# Minibinder replacements against the toxin RelE

The target was the addiction module toxin RelE from Spirochaetaceae.

Target sequence: MTIIKRKTVEEYISLYPAAEPGLRVWLKVNQRSIFHNIMELKKAYPFADNLKGSDYICINLKGNDFRLIVRYTWGKTVFVIDFLPHAEYTKKYC

Starting binder: SSSLYFAVLFVRLYQKYENIVEMIAKGEDDKKLKEYIEKASKKYPEYADEFEIVYKKAKKLKEGESIYKVAYDAMEKLYDKVEELLENQ

Computed backbone of the complex, before any changes:
Amino acid sequence: MTIIKRKTVEEYISLYPAAEPGLRVWLKVNQRSIFHNIMELKKAYPFADNLKGSDYICINLKGNDFRLIVRYTWGKTVFVIDFLPHAEYTKKYC
Amino acid sequence: SSSLYFAVLFVRLYQKYENIVEMIAKGEDDKKLKEYIEKASKKYPEYADEFEIVYKKAKKLKEGESIYKVAYDAMEKLYDKVEELLENQ
């Protein structure tokens, strides 16, 4: 995938150092691999799912501690939207 | 495809490393931890030595050291090994 706003992930790592390994795994996977639909993404990230009423995908990182919010253009690009702890995710998106 | 195979293998193996370090960080019972490592090693026998290395390093973590560095170093090594496997296809 082509990753848009990849530099923003470094800012999230600075904010949440405990999330660094999971975020870097996600970066490496999307740099090396192409996902053509959500079913392919779910093979690597089983709990990835659509946010209700949007094109955004929510990915659980570091167990249930963090949420990565992204937008896939399947087979092409992924756009980094947000990254936050579960409690903040619930307030902002639920 | 080899792209999807890489993604699935790399993420699933990393999740095993992450679970090992998280179980140690949370003070999980060592019997449960060793059972988890045994199960992971049966599923991925080519990576059994790496699971043991992560376990030993995380168990020997000195006071004030970050367990996230153990996970980060293991992640970097895992990427290189998966790439080597794909290059030999």

All structures and binding outcomes described here were computed, and none was measured.

## Trial 1: Tyr14→Phe, Tyr79→Phe, Glu83→Tyr

What Tyr14→Phe, Tyr79→Phe and Glu83→Tyr did to the binder, basically, was boost predicted binding. On helix 1, Phe14 kept the tyrosine's seat against target Pro21, Gly22 and Val25, a nonpolar patch with little apparent need for a hydroxyl. On helix 4, Phe79 reached target Arg32 as well as Lys28, while Tyr83 stayed against Arg32 but gave up the salt bridge. This design became the parent.

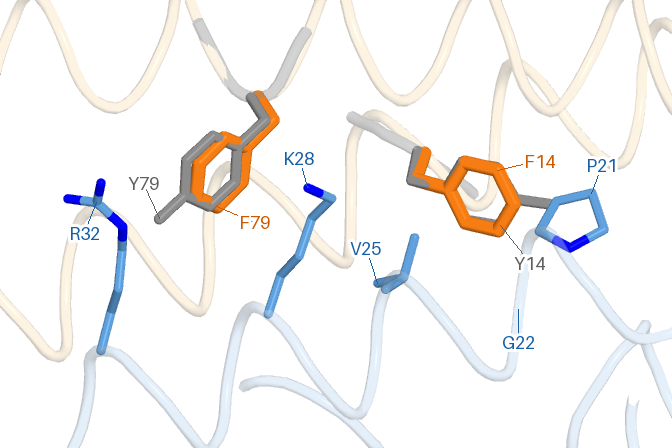
Tyr14→Phe and Tyr79→Phe near target Pro21, Val25, Lys28 and Arg32, with old side chains gray, new ones orange and target residues blue. Dashes in these pictures mark polar contacts in a single prediction; the text goes by what most predictions agree on, which may be fewer bonds.

## Trial 2: Ser2→Lys, Tyr72→Val, Glu76→Asp

Checked in silico, Ser2→Lys, Tyr72→Val and Glu76→Asp looked like a wash. Val72, on helix 4, kept the ring's contacts with target Glu20 and Arg24 and added Pro21. The shorter Asp76 still paired with target Lys28, and position 2 made no lasting contact either way. The parent stayed.

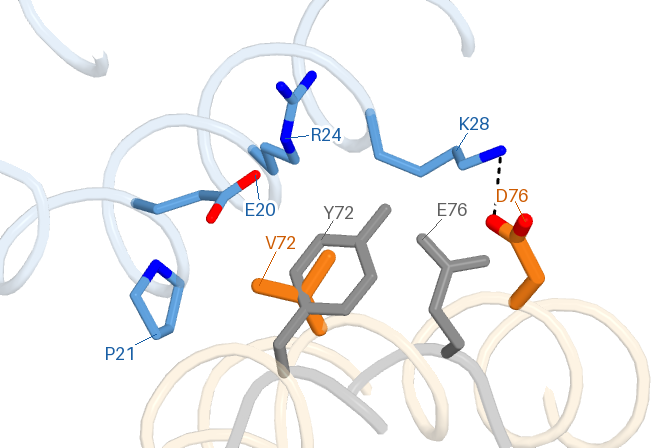
Tyr72→Val and Glu76→Asp with target Glu20, Pro21, Arg24 and Lys28.

## Trial 3: Ala7→Tyr, Gln15→Ile, Ala71→Met

As a variant of the parent, the design with Ala7→Tyr, Gln15→Ile and Ala71→Met was a weaker predicted binder and was dropped. Tyr7 lay against target Val29, Arg32 and Ser33, Met71 reached target Pro21, and Ile15 remained peripheral. However, binder Tyr83 lost Arg32 and binder Tyr72 lost target Glu20, so the added bulk may have displaced existing contacts.

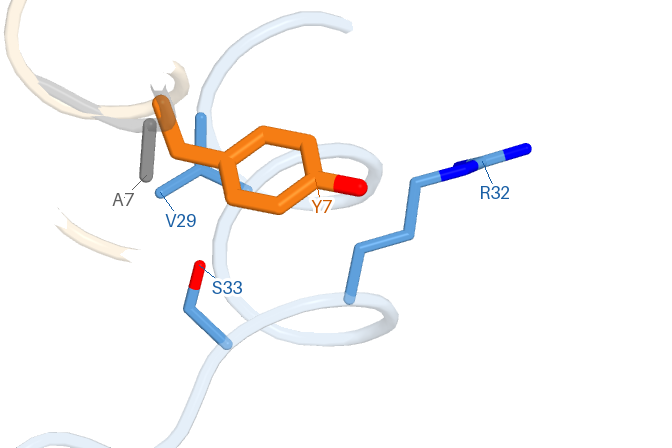
Ala7→Tyr with target Val29, Arg32 and Ser33.

## Trial 4: Phe10→Ser, Glu22→Arg, Tyr72→Asp

Within the binder, Phe10→Ser, Glu22→Arg and Tyr72→Asp sharply decreased predicted affinity. Phe10, on helix 1, had covered target Val25, Lys28 and Val29, whereas serine only grazed Val29. Arg22 forfeited the salt bridge to target Lys62, and Asp72 hardly reached target Arg24 while bringing negative charge near Glu20. Any of these could have hurt, and none was kept.

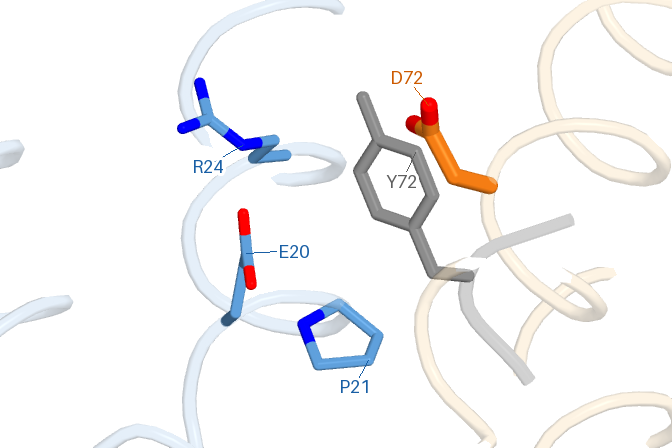
Tyr72→Asp with target Glu20, Pro21 and Arg24.

## Trial 5: Leu4→Trp, Phe14→Arg, Tyr83→Gln

With Leu4→Trp, Phe14→Arg and Tyr83→Gln, predicted association was heavily disfavored relative to the parent, which stayed. The binder could not be placed reliably, leaving only the old contacts to reason from. Tryptophan may have been too large for Leu4's spot against target Phe35 and Glu40, and arginine probably suited Phe14's nonpolar patch poorly. Gln83 also removed the ring beside target Arg32.

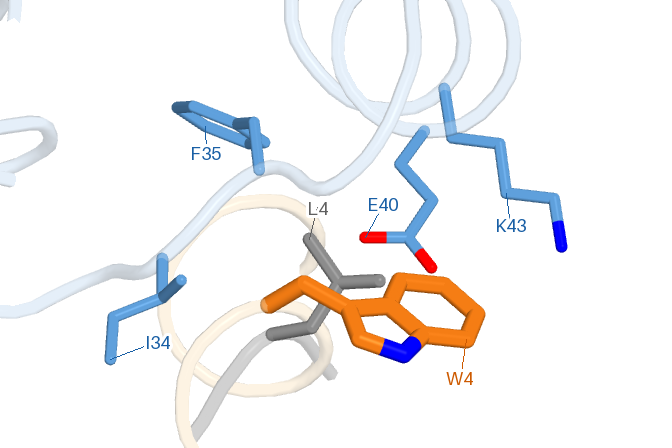
Leu4→Trp with target Ile34, Phe35, Glu40 and Lys43.

## Trial 6: Val8→Met, Phe10→Tyr, Val11→Ile

What Val8→Met, Phe10→Tyr and Val11→Ile did was greatly reduce predicted binding, and they were discarded. Met8 kept target Lys43 but lost Ala44, Tyr10 lost target Val29, and Ile11 retained the valine's contacts with target Val29, Ala44 and Tyr45. Enlarging these helix 1 neighbors together may have crowded a close fit, though the modest contact changes hardly explained so large a fall.

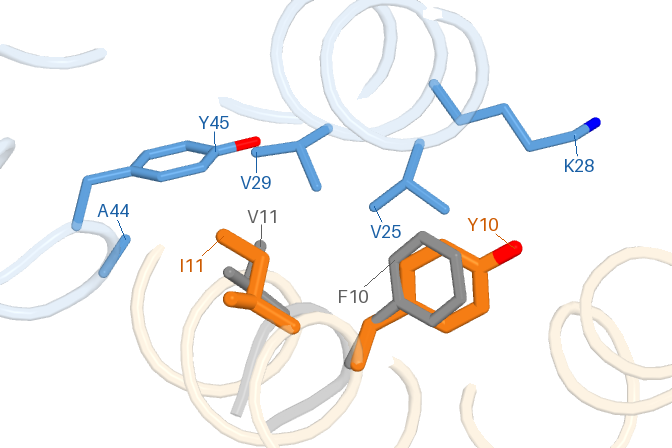
Val11→Ile and Phe10→Tyr with target Val25, Lys28, Val29, Ala44 and Tyr45.

## Trial 7: Phe10→Tyr, Phe79→Tyr, Tyr83→Phe

Phe10→Tyr, Phe79→Tyr and Tyr83→Phe looked like a downgrade in silico, so the parent stood. Each only added or removed a hydroxyl, and every ring kept its target partners: Val25, Lys28 and Val29 for Tyr10, Lys28 and Arg32 for Tyr79, and Arg32 for Phe83. Gains and losses elsewhere offered no clear explanation.

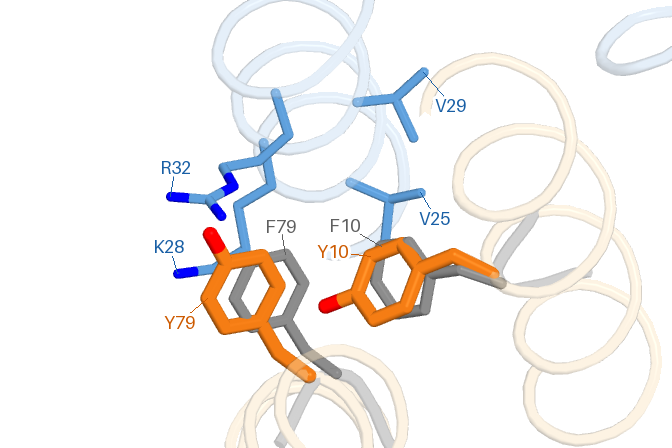
Phe10→Tyr and Phe79→Tyr with target Val25, Lys28, Val29 and Arg32.

## Trial 8: Ala7→Arg, Glu76→Ile, Phe79→Ile

The variant with Ala7→Arg, Glu76→Ile and Phe79→Ile was a far weaker predicted binder than the parent and was set aside. No dependable bound arrangement emerged. Plausibly, this combination clashed with the target's basic Lys28 and Arg32: it removed the acid pairing with Lys28, removed the ring lying across both, and put a long cation nearby.

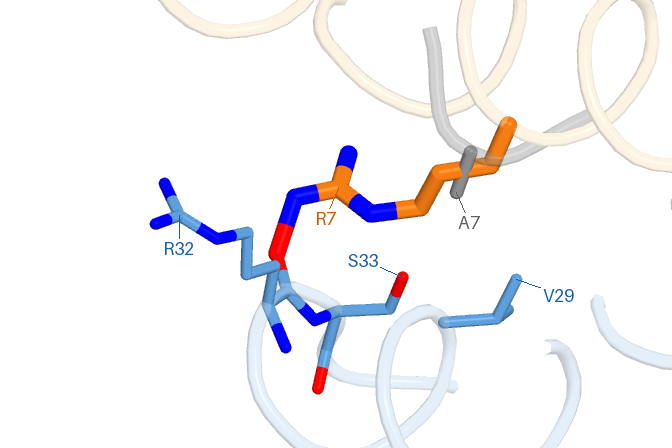
Ala7→Arg with target Val29, Arg32 and Ser33.

## Trial 9: Phe10→Tyr, Leu33→Val, Tyr72→Val

Together, Phe10→Tyr, Leu33→Val and Tyr72→Val increased predicted affinity, giving a new parent. Val72 again added target Pro21 to Glu20 and Arg24, and binder Tyr68 also gained Pro21, perhaps because the smaller neighbor let helix 4 settle closer. Tyr10 held target Val25 and Val29 but released Lys28, while position 33, on helix 2, stayed off the interface. Tyr10 and Val72 had both appeared without benefit before, so neither could be credited alone.

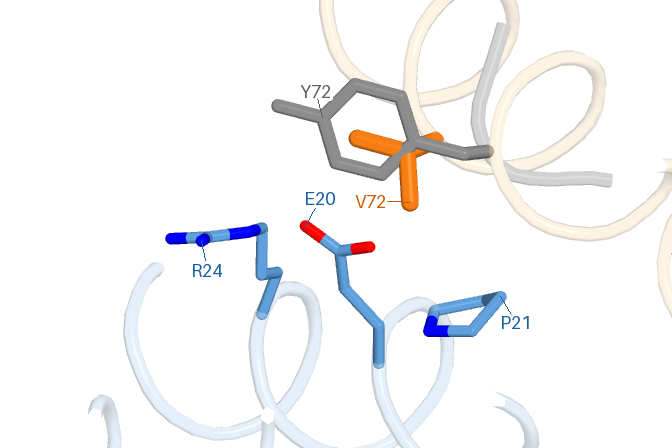
Tyr72→Val with target Glu20, Pro21 and Arg24.

## Trial 10: Val8→Asp, Met75→Trp, Tyr83→Ser

For the binder carrying Val8→Asp, Met75→Trp and Tyr83→Ser, modelled association was strongly disfavored, and the parent was retained. The complex was too uncertain to read. Asp8 put a charge where valine had nestled against target Lys43 and Ala44, Trp75 may have overfilled the space beside target Val25, and Ser83 was probably too short to cover target Arg32.

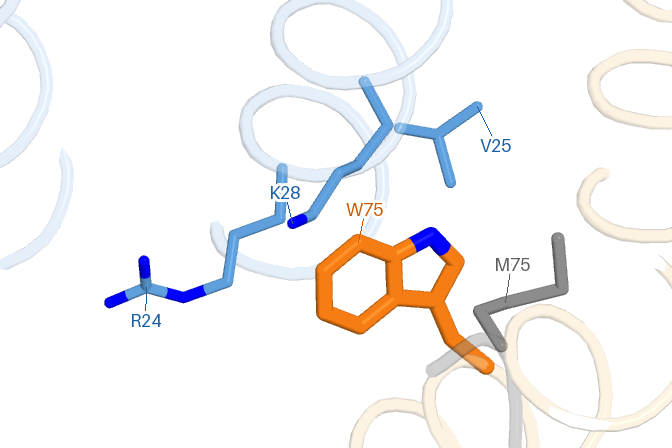
Met75→Trp with target Arg24, Val25 and Lys28.

## Trial 11: Phe14→Tyr, Glu35→Lys, Leu61→Ala

The net effect of Phe14→Tyr, Glu35→Lys and Leu61→Ala was to reduce predicted binding, and the parent stayed. Tyr14 kept the phenylalanine's contacts and added a hydrogen bond to the backbone of target Gly22, which may not have repaid the cost of stripping water from its hydroxyl. Lys35, on helix 2, and Ala61, in a loop, lay off the interface but could have affected the binder's fold.

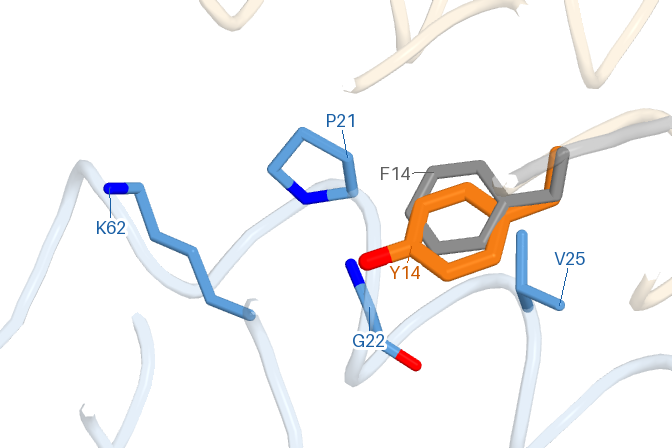
Phe14→Tyr with target Pro21, Gly22, Val25 and Lys62.

## Trial 12: Leu4→Ile, Glu18→Tyr, Glu76→Gln

In silico, Leu4→Ile, Glu18→Tyr and Glu76→Gln came out as a downgrade and were not kept. Ile4 held target Phe35 but traded Glu40 for Lys43. Tyr18 kept target Lys62 and added Pro21 and a hydrogen bond to the Ala18 backbone. Gln76 turned the salt bridge with target Lys28 into a neutral hydrogen bond, one possible offset to those gains.

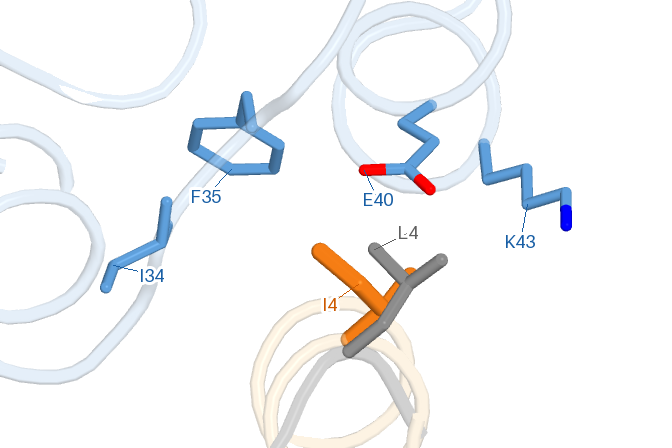
Leu4→Ile with target Ile34, Phe35, Glu40 and Lys43.

## Trial 13: Tyr10→Glu, Arg12→Tyr, Tyr68→Arg

With Tyr10→Glu, Arg12→Tyr and Tyr68→Arg, the design was a much weaker predicted binder than the parent, which remained. Glu10 abandoned target Val25 and Val29 for a salt bridge with Arg32. Tyr12 lost the arginine's hydrogen bonds to the backbone of target Lys43 and Ala44. Arg68 gained target Pro17, but binder Glu76 lost its pairing with target Lys28. As with Ser10, losing the central ring was a likely contributor.

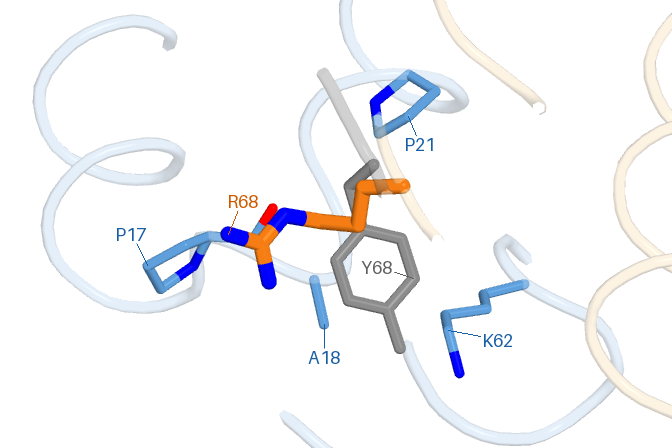
Tyr68→Arg with target Pro17, Ala18, Pro21 and Lys62.

## Trial 14: Arg12→Lys, Ala71→Leu, Tyr83→Glu

Within the binder, Arg12→Lys, Ala71→Leu and Tyr83→Glu raised predicted affinity, and this became the parent. Glu83 restored the salt bridge to target Arg32, and Leu71 offered target Pro21 a larger nonpolar side chain. Binder Ser3 gained hydrogen bonds to target Ser33 and Ile34. Lys12 made no lasting contact, suggesting that the arginine's backbone hydrogen bonds were dispensable here.

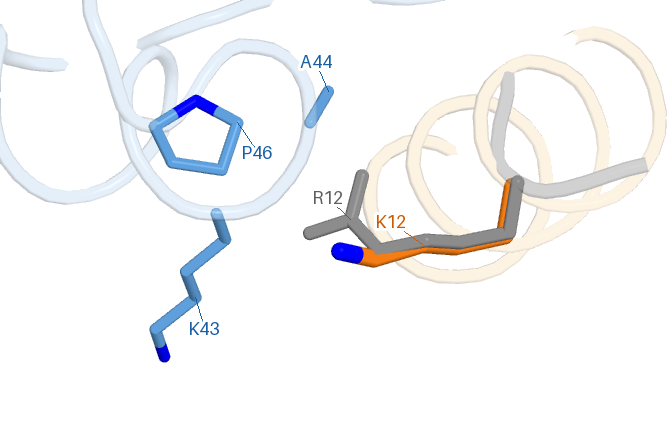
Arg12→Lys with target Lys43, Ala44 and Pro46.

## Trial 15: Phe14→Met, Leu71→Met, Glu76→Arg

With Phe14→Met, Leu71→Met and Glu76→Arg, computed association was strongly disfavored relative to the parent, so they were dropped. Met14 kept only target Val25, losing Pro21 and Gly22, although Met71 still met Pro21. Arg76 lost the salt bridge and may have been repelled by target Lys28.

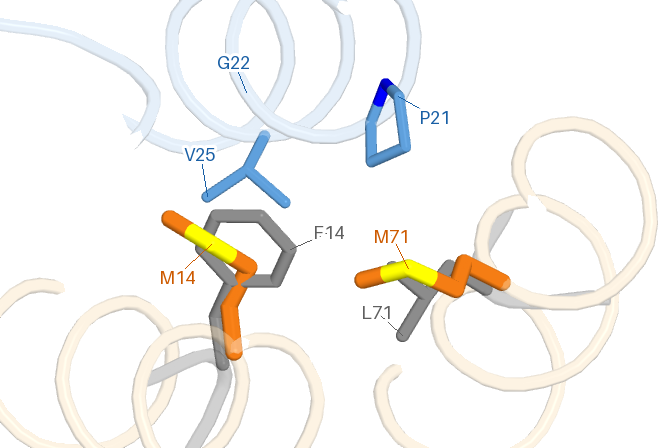
Phe14→Met and Leu71→Met with target Pro21, Gly22 and Val25.

## Trial 16: Tyr10→Phe, Met75→Ser, Leu85→Tyr

What Tyr10→Phe, Met75→Ser and Leu85→Tyr did, basically, was leave predicted binding as it was, and the parent stayed. Phe10 extended from target Val25 to Lys28 and Val29, perhaps compensating as Ser75 drew back from Val25 and binder Glu76 lost its salt bridge. Position 85 remained off the interface.

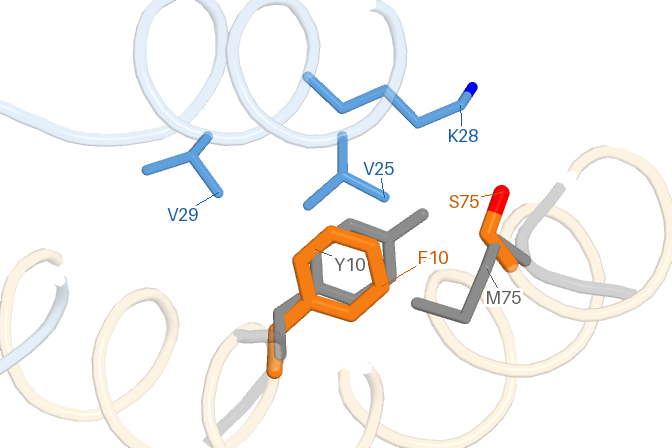
Tyr10→Phe and Met75→Ser with target Val25, Lys28 and Val29.

## What the target wants from a binder

The best design came from trial 14, with far better predicted binding than the start and a confidently modelled interface. It carried Phe10→Tyr, Arg12→Lys, Tyr14→Phe, Leu33→Val, Ala71→Leu, Tyr72→Val and Tyr79→Phe.

Final binder: SSSLYFAVLYVKLFQKYENIVEMIAKGEDDKKVKEYIEKASKKYPEYADEFEIVYKKAKKLKEGESIYKVLVDAMEKLFDKVEELLENQ

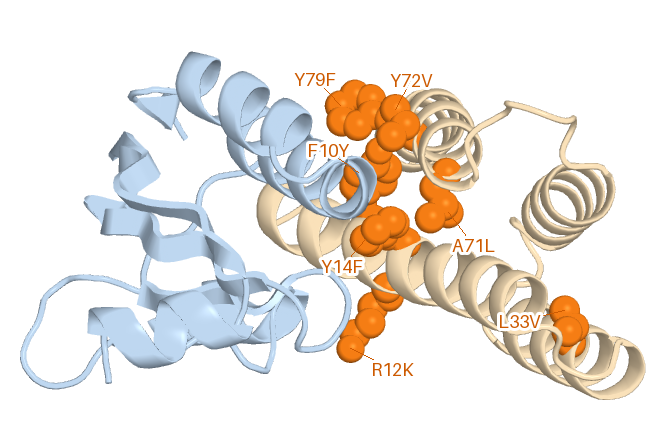
The final complex, with the target pale blue, the binder pale orange and side chains that differ from the start as orange spheres.

Because replacements always came together, preferences at single positions remained inferences. The predictions favored binder helices 1 and 4 covering the target's Pro21, Gly22 and Val25 with nonpolar side chains: phenylalanine at 14, either phenylalanine or tyrosine at 10, leucine at 71 and valine at 72. Binder Leu4, Ala7, Val8 and Val11 fitted against target Phe35, Lys43, Ala44 and Tyr45, and no design that altered them improved.

Around that core, the favored design met charge with opposite charge. Binder Glu22, Glu76 and Glu83 paired with target Lys62, Lys28 and Arg32, and binder Lys69 with target Glu20, while binder Phe79 lay across Lys28 and Arg32. Aspartate at 76 and tyrosine at 83 were also tolerated.

The predictions argued against losing the rings at binder positions 10, 14 or 79, adding bulk at 4, 7, 8 or 75, placing aspartate at 8 or 72, and putting arginine near the target's basic side chains. Extra contacts or hydrogen bonds alone did not ensure better predicted binding.